# Nanobody replacements against a peptidase S24/S26 domain protein

The target is Peptidase S24/S26A/S26B/S26C domain-containing protein.

Target sequence: MGWATGYITKLRAGQVVSFRPRGNSMSPRIESGQLCTVEPVDPRDIRPGDIVLCKVRGTEYLHFVKSVQDGRFQIGNNRGHINGWVGQNAIFGRLVRVEA

Starting nanobody, numbered sequentially along the chain: QVQLVESGGGSAQPGGSLRLSCAVSGSLPRIYSVGWFRQAPGKQRELVARIWARYGSTNYADSVKGRFTISRDNGWNTVYLQSNSLKPEDSAVYYCNVLQRGNTSGSFSPYWGQGTQVTVSS

Predicted structure:
């Protein structure tokens, strides 16, 4: 279905996942093709500046948390674009490592 | 080692209630989350409800929100799922899950029970 559907299923089950996303929207924080490792995360541990695997209006992103307010999370890329606000159920994991 | 044993499953009429329990035996340090998953025939296992250990935050599948409540005792020895306003679509094998954080970043160990059947008549 979406590019991250399989990873989301694994994260919900408590598995750590690794994958190589493509694109420039998170450059230079994440360059296209770098190996990203994402782990399950308690939503209350999420802070602005974290990068999360999430879903915003049906589209899957590995993007910044820009703001946290009243248990909701503003999602955006590294180019100033805001994807929107989501609740805790739309965040599936947090980026913990980026490798070549 | 750690064993998870579910109980409280069975048959219910639509609109009825069941209370599922999961007994956690053994010593289990670094619990990160506890939760309930379910799997109906021909479908993938899905998250139903989860409690995160550090702050007690809960997550619910949209399909059960407002009808199901996850809880646990103070010692994390028992995890419960109060399942109200049951629908035929809730029929599934329900599995208890415990997620243990490992000693290194990115290391987690999931533990699963054997499951308990919930059947809601149509």
């Amino acid at each position: 279905m979406g590019w991250a559907t399989g990873y989301i299923t694994k994260l919900r089950a408590g598995q750590v996942v690794s994958f190589r996303p493509r694109g420039n929207s998170m450059s230079p924080r994440i360059e296209s093709g770098q190996l990203c490792t994402v782990e399950p995360v308690d939503p209350r541990d999420i802070r602005p500046g974290d990068i999360v695997l999430c879903k915003v209006r049906g589209t899957e992103y590995l993007h910044f948390v820009k703001s946290v307010q009243d248990g909701r999370f503003q999602i955006g890329n590294n180019r100033g674009h805001i994807n929107g606000w989501v609740g805790q159920n739309a965040i599936f994991g947090r980026l913990v490592r980026v490798e070549a | 080692q750690v064993q998870l044993v579910e109980s409280g499953g069975g048959s219910a009429q639509p609109g009825g209630s069941l209370r599922l329990s999961c007994a956690v035996s053994g010593s289990l340090p670094r619990i990160y989350s506890v939760g309930w998953f379910r799997q109906a025939p021909g479908k993938q296992r899905e998250l139903v409800a989860r409690i995160w250990a550090r702050y007690g935050s809960t997550n619910y599948a949209d399909s059960v929100k407002g009808r199901f409540t996850i809880s646990r005792d103070n010692g994390w020895n028992t995890v419960y799922l109060q399942s109200n306003s049951l629908k035929p679509e809730d029929s599934a094998v329900y599995y208890c899950n415990v997620l243990q954080r490992g000693n290194t970043s990115g290391s987690f160990s999931p533990y699963w029970g054997q499951g308990t059947q919930v059947t809601v008549s149509s």

All structures here are computed, and each verdict on binding is a prediction from the modelled interface, not a measurement.

## CDR2 and its neighbours

What happens when the starting nanobody takes two CDR2 replacements, R50L and Y55H?

Prediction: The pair is expected to hurt binding. Binder R50 hydrogen-bonds to the backbone of target R12, while Y55 rests against target R44 and hydrogen-bonds to D45. Leucine's side chain cannot donate a hydrogen bond, and histidine has less reach than tyrosine. Either could matter, but the variant cannot be placed reliably on the target. The starting design remains the current lead.

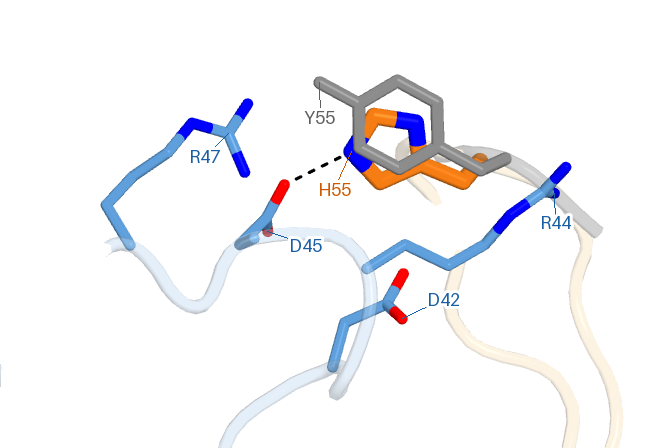
Y55H, with the old side chain in gray, the new one in orange, and target D42, R44, D45 and R47 in blue. Dashes in these pictures mark polar contacts in a single prediction; the description keeps to bonds found in a majority of the models.

How does L99V, in CDR3, affect binding?

Prediction: Predicted binding is greatly improved, and this variant becomes the current lead. Leucine touches target G14 and P40, whereas the shorter valine touches only G14. Binder Y32 trades its packing against target V41 for a hydrogen bond to the P40 backbone, and binder Y55 gains packing against target D45. A smaller hydrophobic side chain may let the surrounding loops settle more favorably.

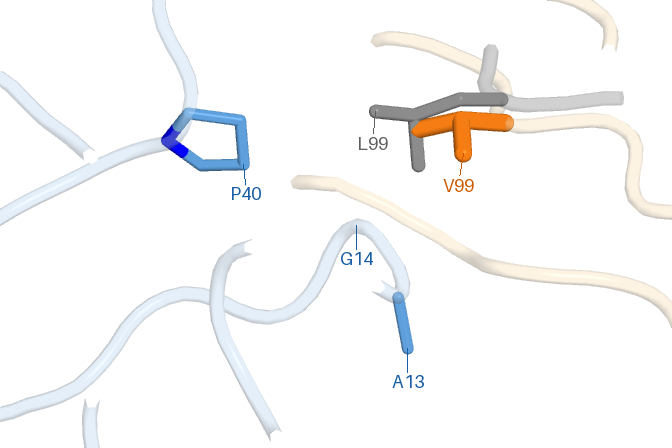
L99V beside target A13, G14 and P40.

What does W52F do in CDR2?

Prediction: It is expected to hurt badly, so the current lead keeps W52. The broad tryptophan ring lies across target V41, D42 and P43. Phenylalanine may cover that stretch less well in this setting, though the variant has no dependable bound model in which to check.

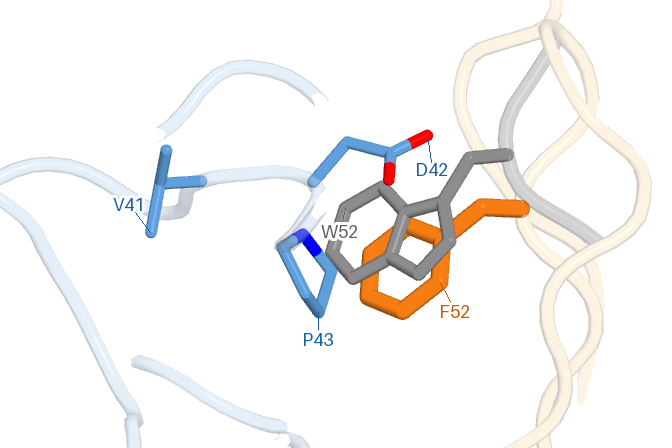
W52F beside target V41, D42 and P43.

What if Y32F, in CDR1, accompanies W52F?

Prediction: Together they are expected to help, and both enter the current lead. Binder Y32 touches target P40 and hydrogen-bonds to the backbones of P40 and D42; F32, lacking the hydroxyl, packs against P40 and V41. Binder F52 keeps target D42 and P43 but gives up V41, and framework F37 gains contact with target A13.

Only Y32F separates this variant from the previous one, so it is what makes F52 acceptable. The two rings may share this surface, with F32 covering the valine that F52 leaves.

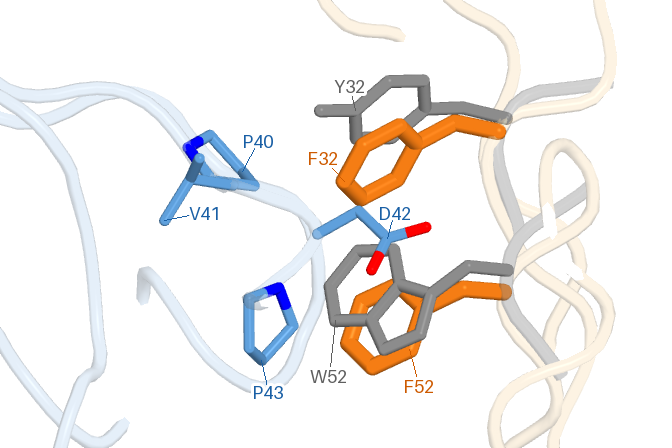
Y32F and W52F along target P40, V41, D42 and P43.

## CDR3 and the interface edges

How do the adjacent CDR3 replacements S107F and F108L fare?

Prediction: Predicted binding is sharply reduced, and neither is kept. Binder F108 lies against target V16, E39 and P40, while leucine retains only V16 and P40. At binder position 107, serine grazes target V16, and phenylalanine merely grazes V16 and E39. New contacts from binder F52 to target V41 and binder S57 to target D42 do not compensate. Losing the ring at 108 is a plausible cause, but it is not tested separately.

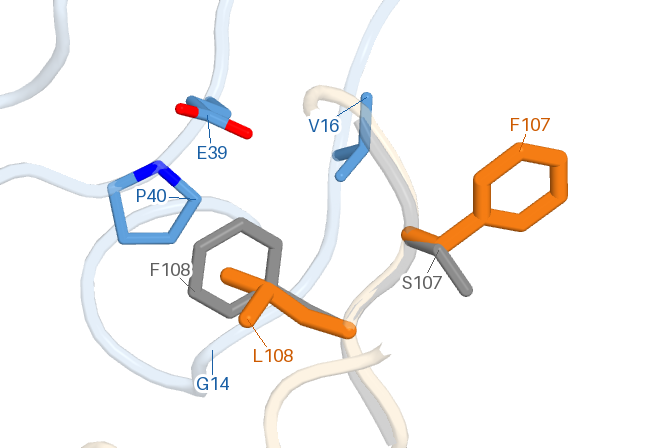
F108L and S107F near target G14, V16, E39 and P40.

What follows from R30G in CDR1?

Prediction: Predicted binding is essentially unchanged, and R30 stays. Neither arginine nor glycine has a lasting contact with the target, which probably explains why removing a long, charged side chain matters so little. Binder R101 gains a salt bridge to target E39, with no evident net benefit.

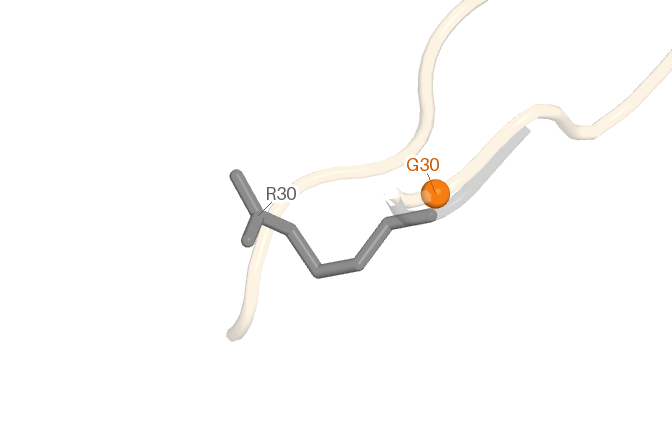
R30G, with no target residue near enough to be drawn.

What is the effect of V99I in CDR3?

Prediction: A large drop in binding is expected, so valine is retained. Isoleucine keeps valine's contact with target G14 and also reaches A13, while binder framework residue W112 loses its own contact with A13. The extra carbon may crowd this spot, a reading that also fits valine's advantage over leucine.

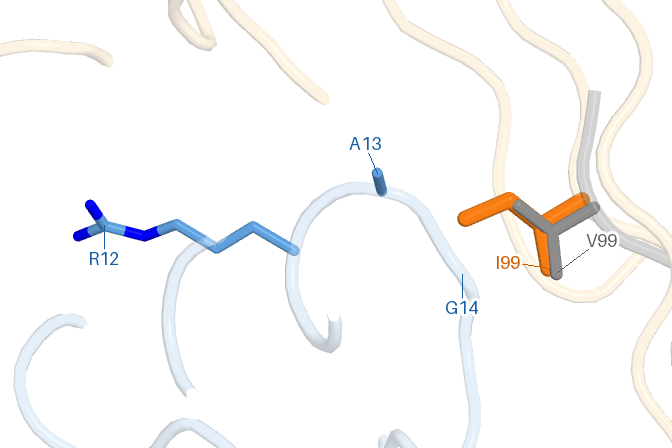
V99I beside target R12, A13 and G14.

## CDR2 and the target surface around N89

How does the nanobody respond to N59T in CDR2?

Prediction: The replacement is expected neither to help nor to hurt, and it is not adopted. In the current lead, N59 only brushes target N89, and threonine brushes Q88 and N89. Exchanging small polar side chains appears to matter little at so loose a contact.

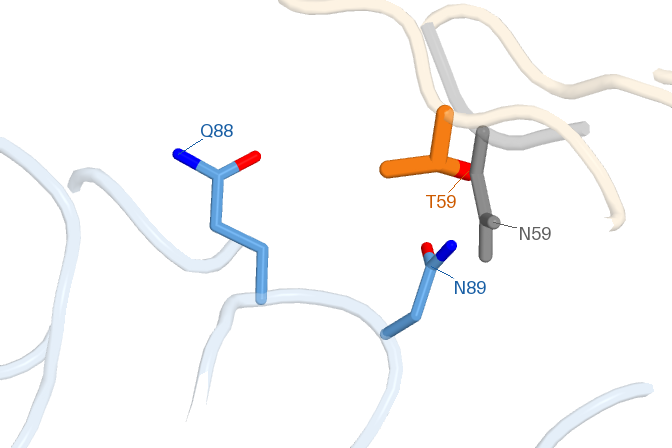
N59T near target Q88 and N89.

What do F52L and Y55K do together in CDR2?

Prediction: They are expected to hurt severely, and the current lead stands. Binder F52 sits against target D42 and P43, while Y55 packs against target R44 and D45 and hydrogen-bonds to D45. With both rings gone, the nanobody adopts a different pose, where L52 just skims target N89 and K55 skims Q88. The rings probably help position CDR2, although their individual roles cannot be separated here.

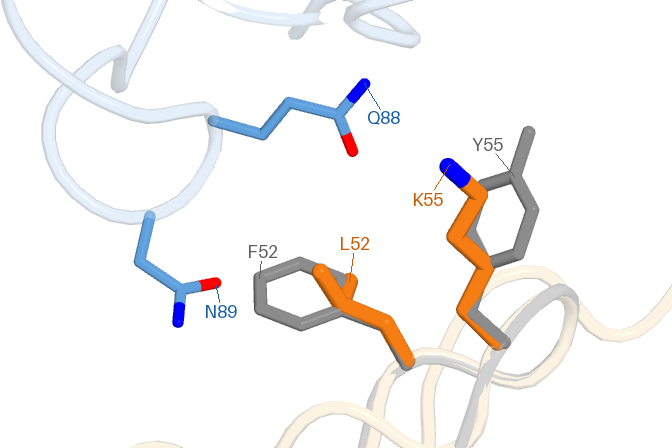
Y55K and F52L near target Q88 and N89, with the old binder laid onto the new pose.

## CDR3 and CDR1

What comes of S105P and S107N in CDR3?

Prediction: Predicted binding is improved, and both replacements join the current lead. Binder S105 has only glancing contact with target E39, V96 and R97, whereas proline packs against V96. Binder position 107 still only grazes target V16, and binder P110 gains contact with target G14. Proline offers the valine a nonpolar ring and may also steady the loop, but a contribution from N107 cannot be excluded.

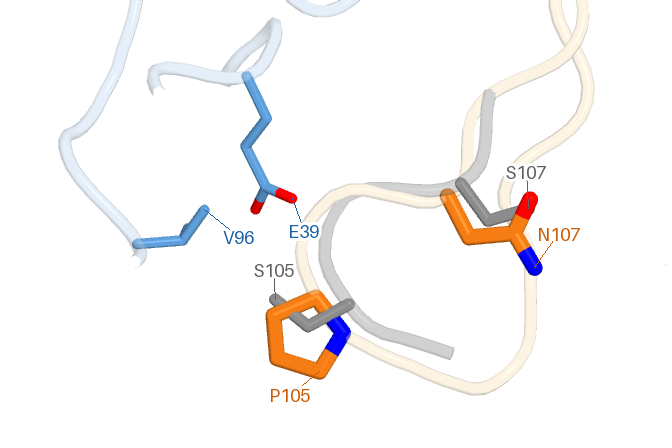
S105P and S107N with target E39 and V96.

How does F32I in CDR1 combine with P110M in CDR3?

Prediction: Predicted binding falls steeply, and the pair is set aside. Binder F32 now covers target P40, V41 and D42, and P110 meets target G14. The variant sits differently, leaving I32 faintly touching target E39, D45 and R94, and M110 faintly touching target T37, V96 and R97. Losing the flat ring, the rigid proline or both could undo the earlier fit.

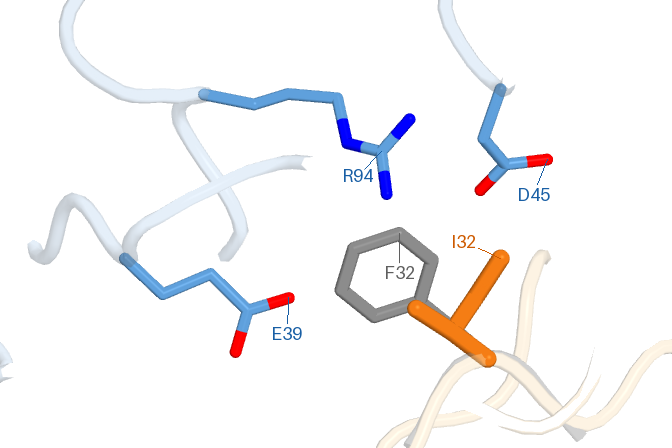
F32I near target E39, D45 and R94, with the old binder laid onto the new pose.

What about F32L alone in CDR1?

Prediction: This replacement is expected to hurt, so F32 remains. Leucine preserves packing against target P40 and D42 but loses V41. Hydrophobic character alone seems insufficient here, and the breadth of the phenyl ring may be what spans this target loop.

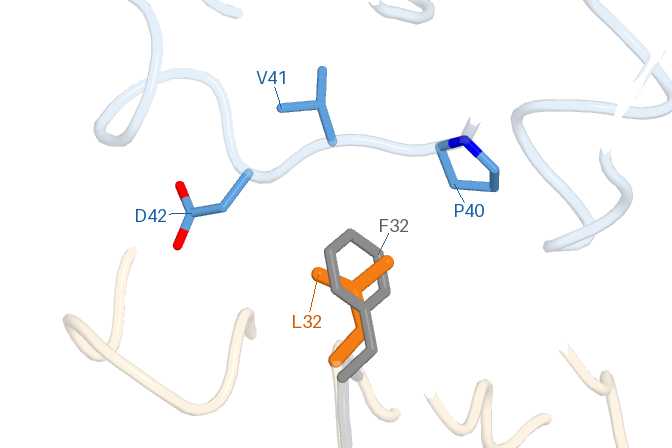
F32L beside target P40, V41 and D42.

## Polar contacts and packing across the loops

Where do the CDR2 replacements R50K and R54S leave binding?

Prediction: Predicted binding stays about the same, and the current lead keeps both arginines. Binder K50 preserves the hydrogen bond to the backbone of target R12, as suits another long, positively charged donor. Binder R54 forms a salt bridge with target D45, whereas serine only brushes D42. That bridge seems dispensable, unless the two replacements offset each other.

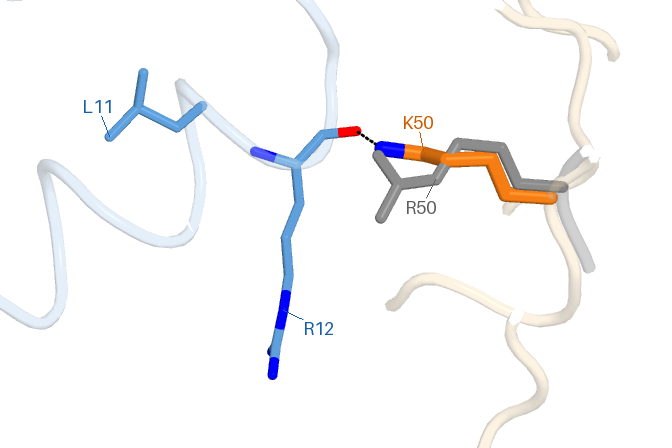
R50K beside target L11 and R12.

What results from pairing R50Q in CDR2 with N107Y in CDR3?

Prediction: The combination is expected to hurt greatly and is not carried forward. In the current lead, R50 bonds to the backbone of target R12, and N107 lightly touches target V16. No trustworthy pose emerges for the variant, so its contacts cannot explain the loss. Glutamine may be too short for the bond, or tyrosine too bulky for its position.

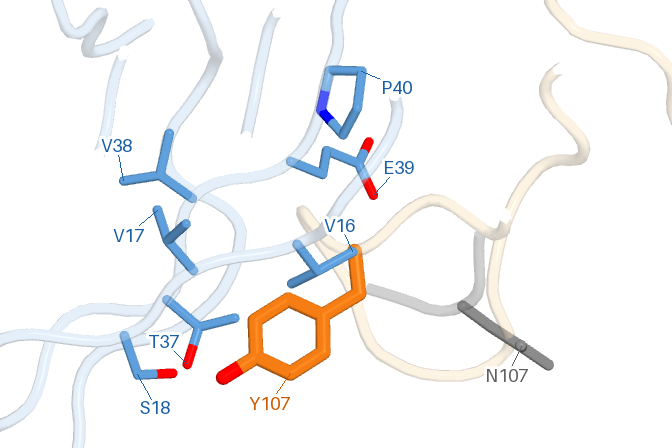
N107Y near target V16, V17, S18, T37, V38, E39 and P40, with the variant laid onto the earlier design's pose.

How does V99I fare alongside N103D, both in CDR3?

Prediction: Predicted binding is reduced, leaving the current lead in place. Isoleucine again reaches target A13 as well as G14, and this time binder P110 loses its contact with G14. Neither asparagine nor aspartate at binder position 103 engages the target steadily. Crowding at 99 is again plausible. The milder penalty cannot be credited to N103D, because the current lead has also changed since V99I was tried alone.

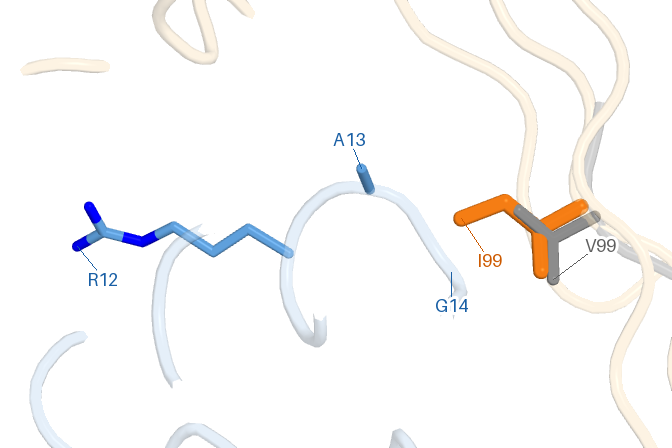
V99I with target R12, A13 and G14.

What happens with F32L in CDR1 plus F52W in CDR2?

Prediction: Predicted binding is much reduced, and both phenylalanines stay. Binder L32 gives up the packing across target P40, V41 and D42, scarcely reaching P40. Binder W52 adds target V41 to the D42 and P43 contacts of F52. Elsewhere, binder R50 gains packing against target R12, while binder P105 loses target V96. The loss exceeds that from F32L alone, suggesting that the larger ring at 52 interferes with leucine's fit at 32.

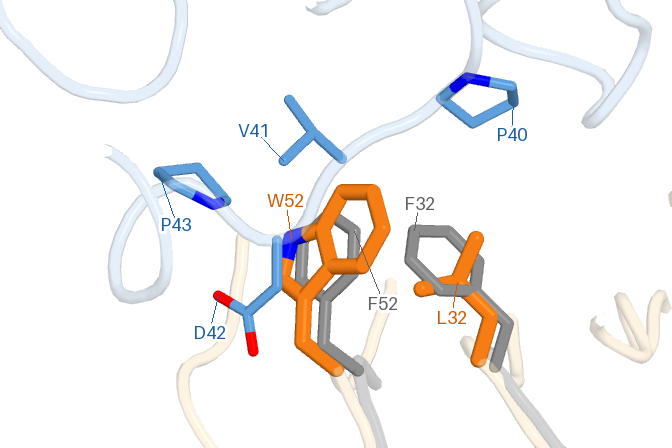
F52W and F32L along target P40, V41, D42 and P43.

## The whole interface

The best design carries Y32F, W52F, L99V, S105P and S107N. Its predicted binding is far better than that of the starting nanobody, and its interface is modelled with confidence.

Final sequence: QVQLVESGGGSAQPGGSLRLSCAVSGSLPRIFSVGWFRQAPGKQRELVARIFARYGSTNYADSVKGRFTISRDNGWNTVYLQSNSLKPEDSAVYYCNVVQRGNTPGNFSPYWGQGTQVTVSS

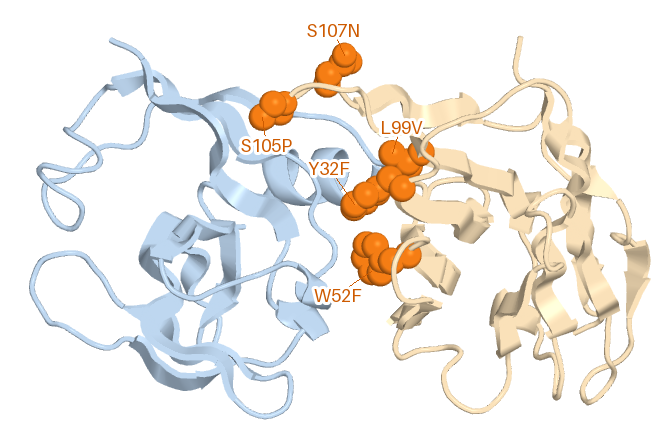
The final complex, with the target in pale blue, the binder in pale orange, and side chains that differ from the start as orange spheres.

The predictions favor aromatic cover along the target stretch from E39 to D45. Binder F32 spans target P40 to D42, F52 meets target D42 and P43, and F108 bridges target V16, E39 and P40. Binder Y55 adds packing and a hydrogen bond to target D45. Positions 32 and 52 are best chosen together, with phenylalanine at both the most favorable pairing tried.

Around target R12 to G14, the models favor a compact valine at binder position 99, apparently leaving room for binder P110 against G14 and for W112, with F37, against A13. Binder position 50 suits a long donor, arginine or lysine, for the target R12 backbone. Binder P105, which rests on target V96, is favored in combination with N107. Binder positions 30, 54 and 59 appear tolerant of the replacements tried.

The predictions argue against leucine or isoleucine at binder position 99 and aliphatic side chains at 32. On less direct evidence from paired replacements, they also discourage removing the rings at 52, 55 or 108, leucine or glutamine at 50, a large aromatic at 107, and methionine at 110.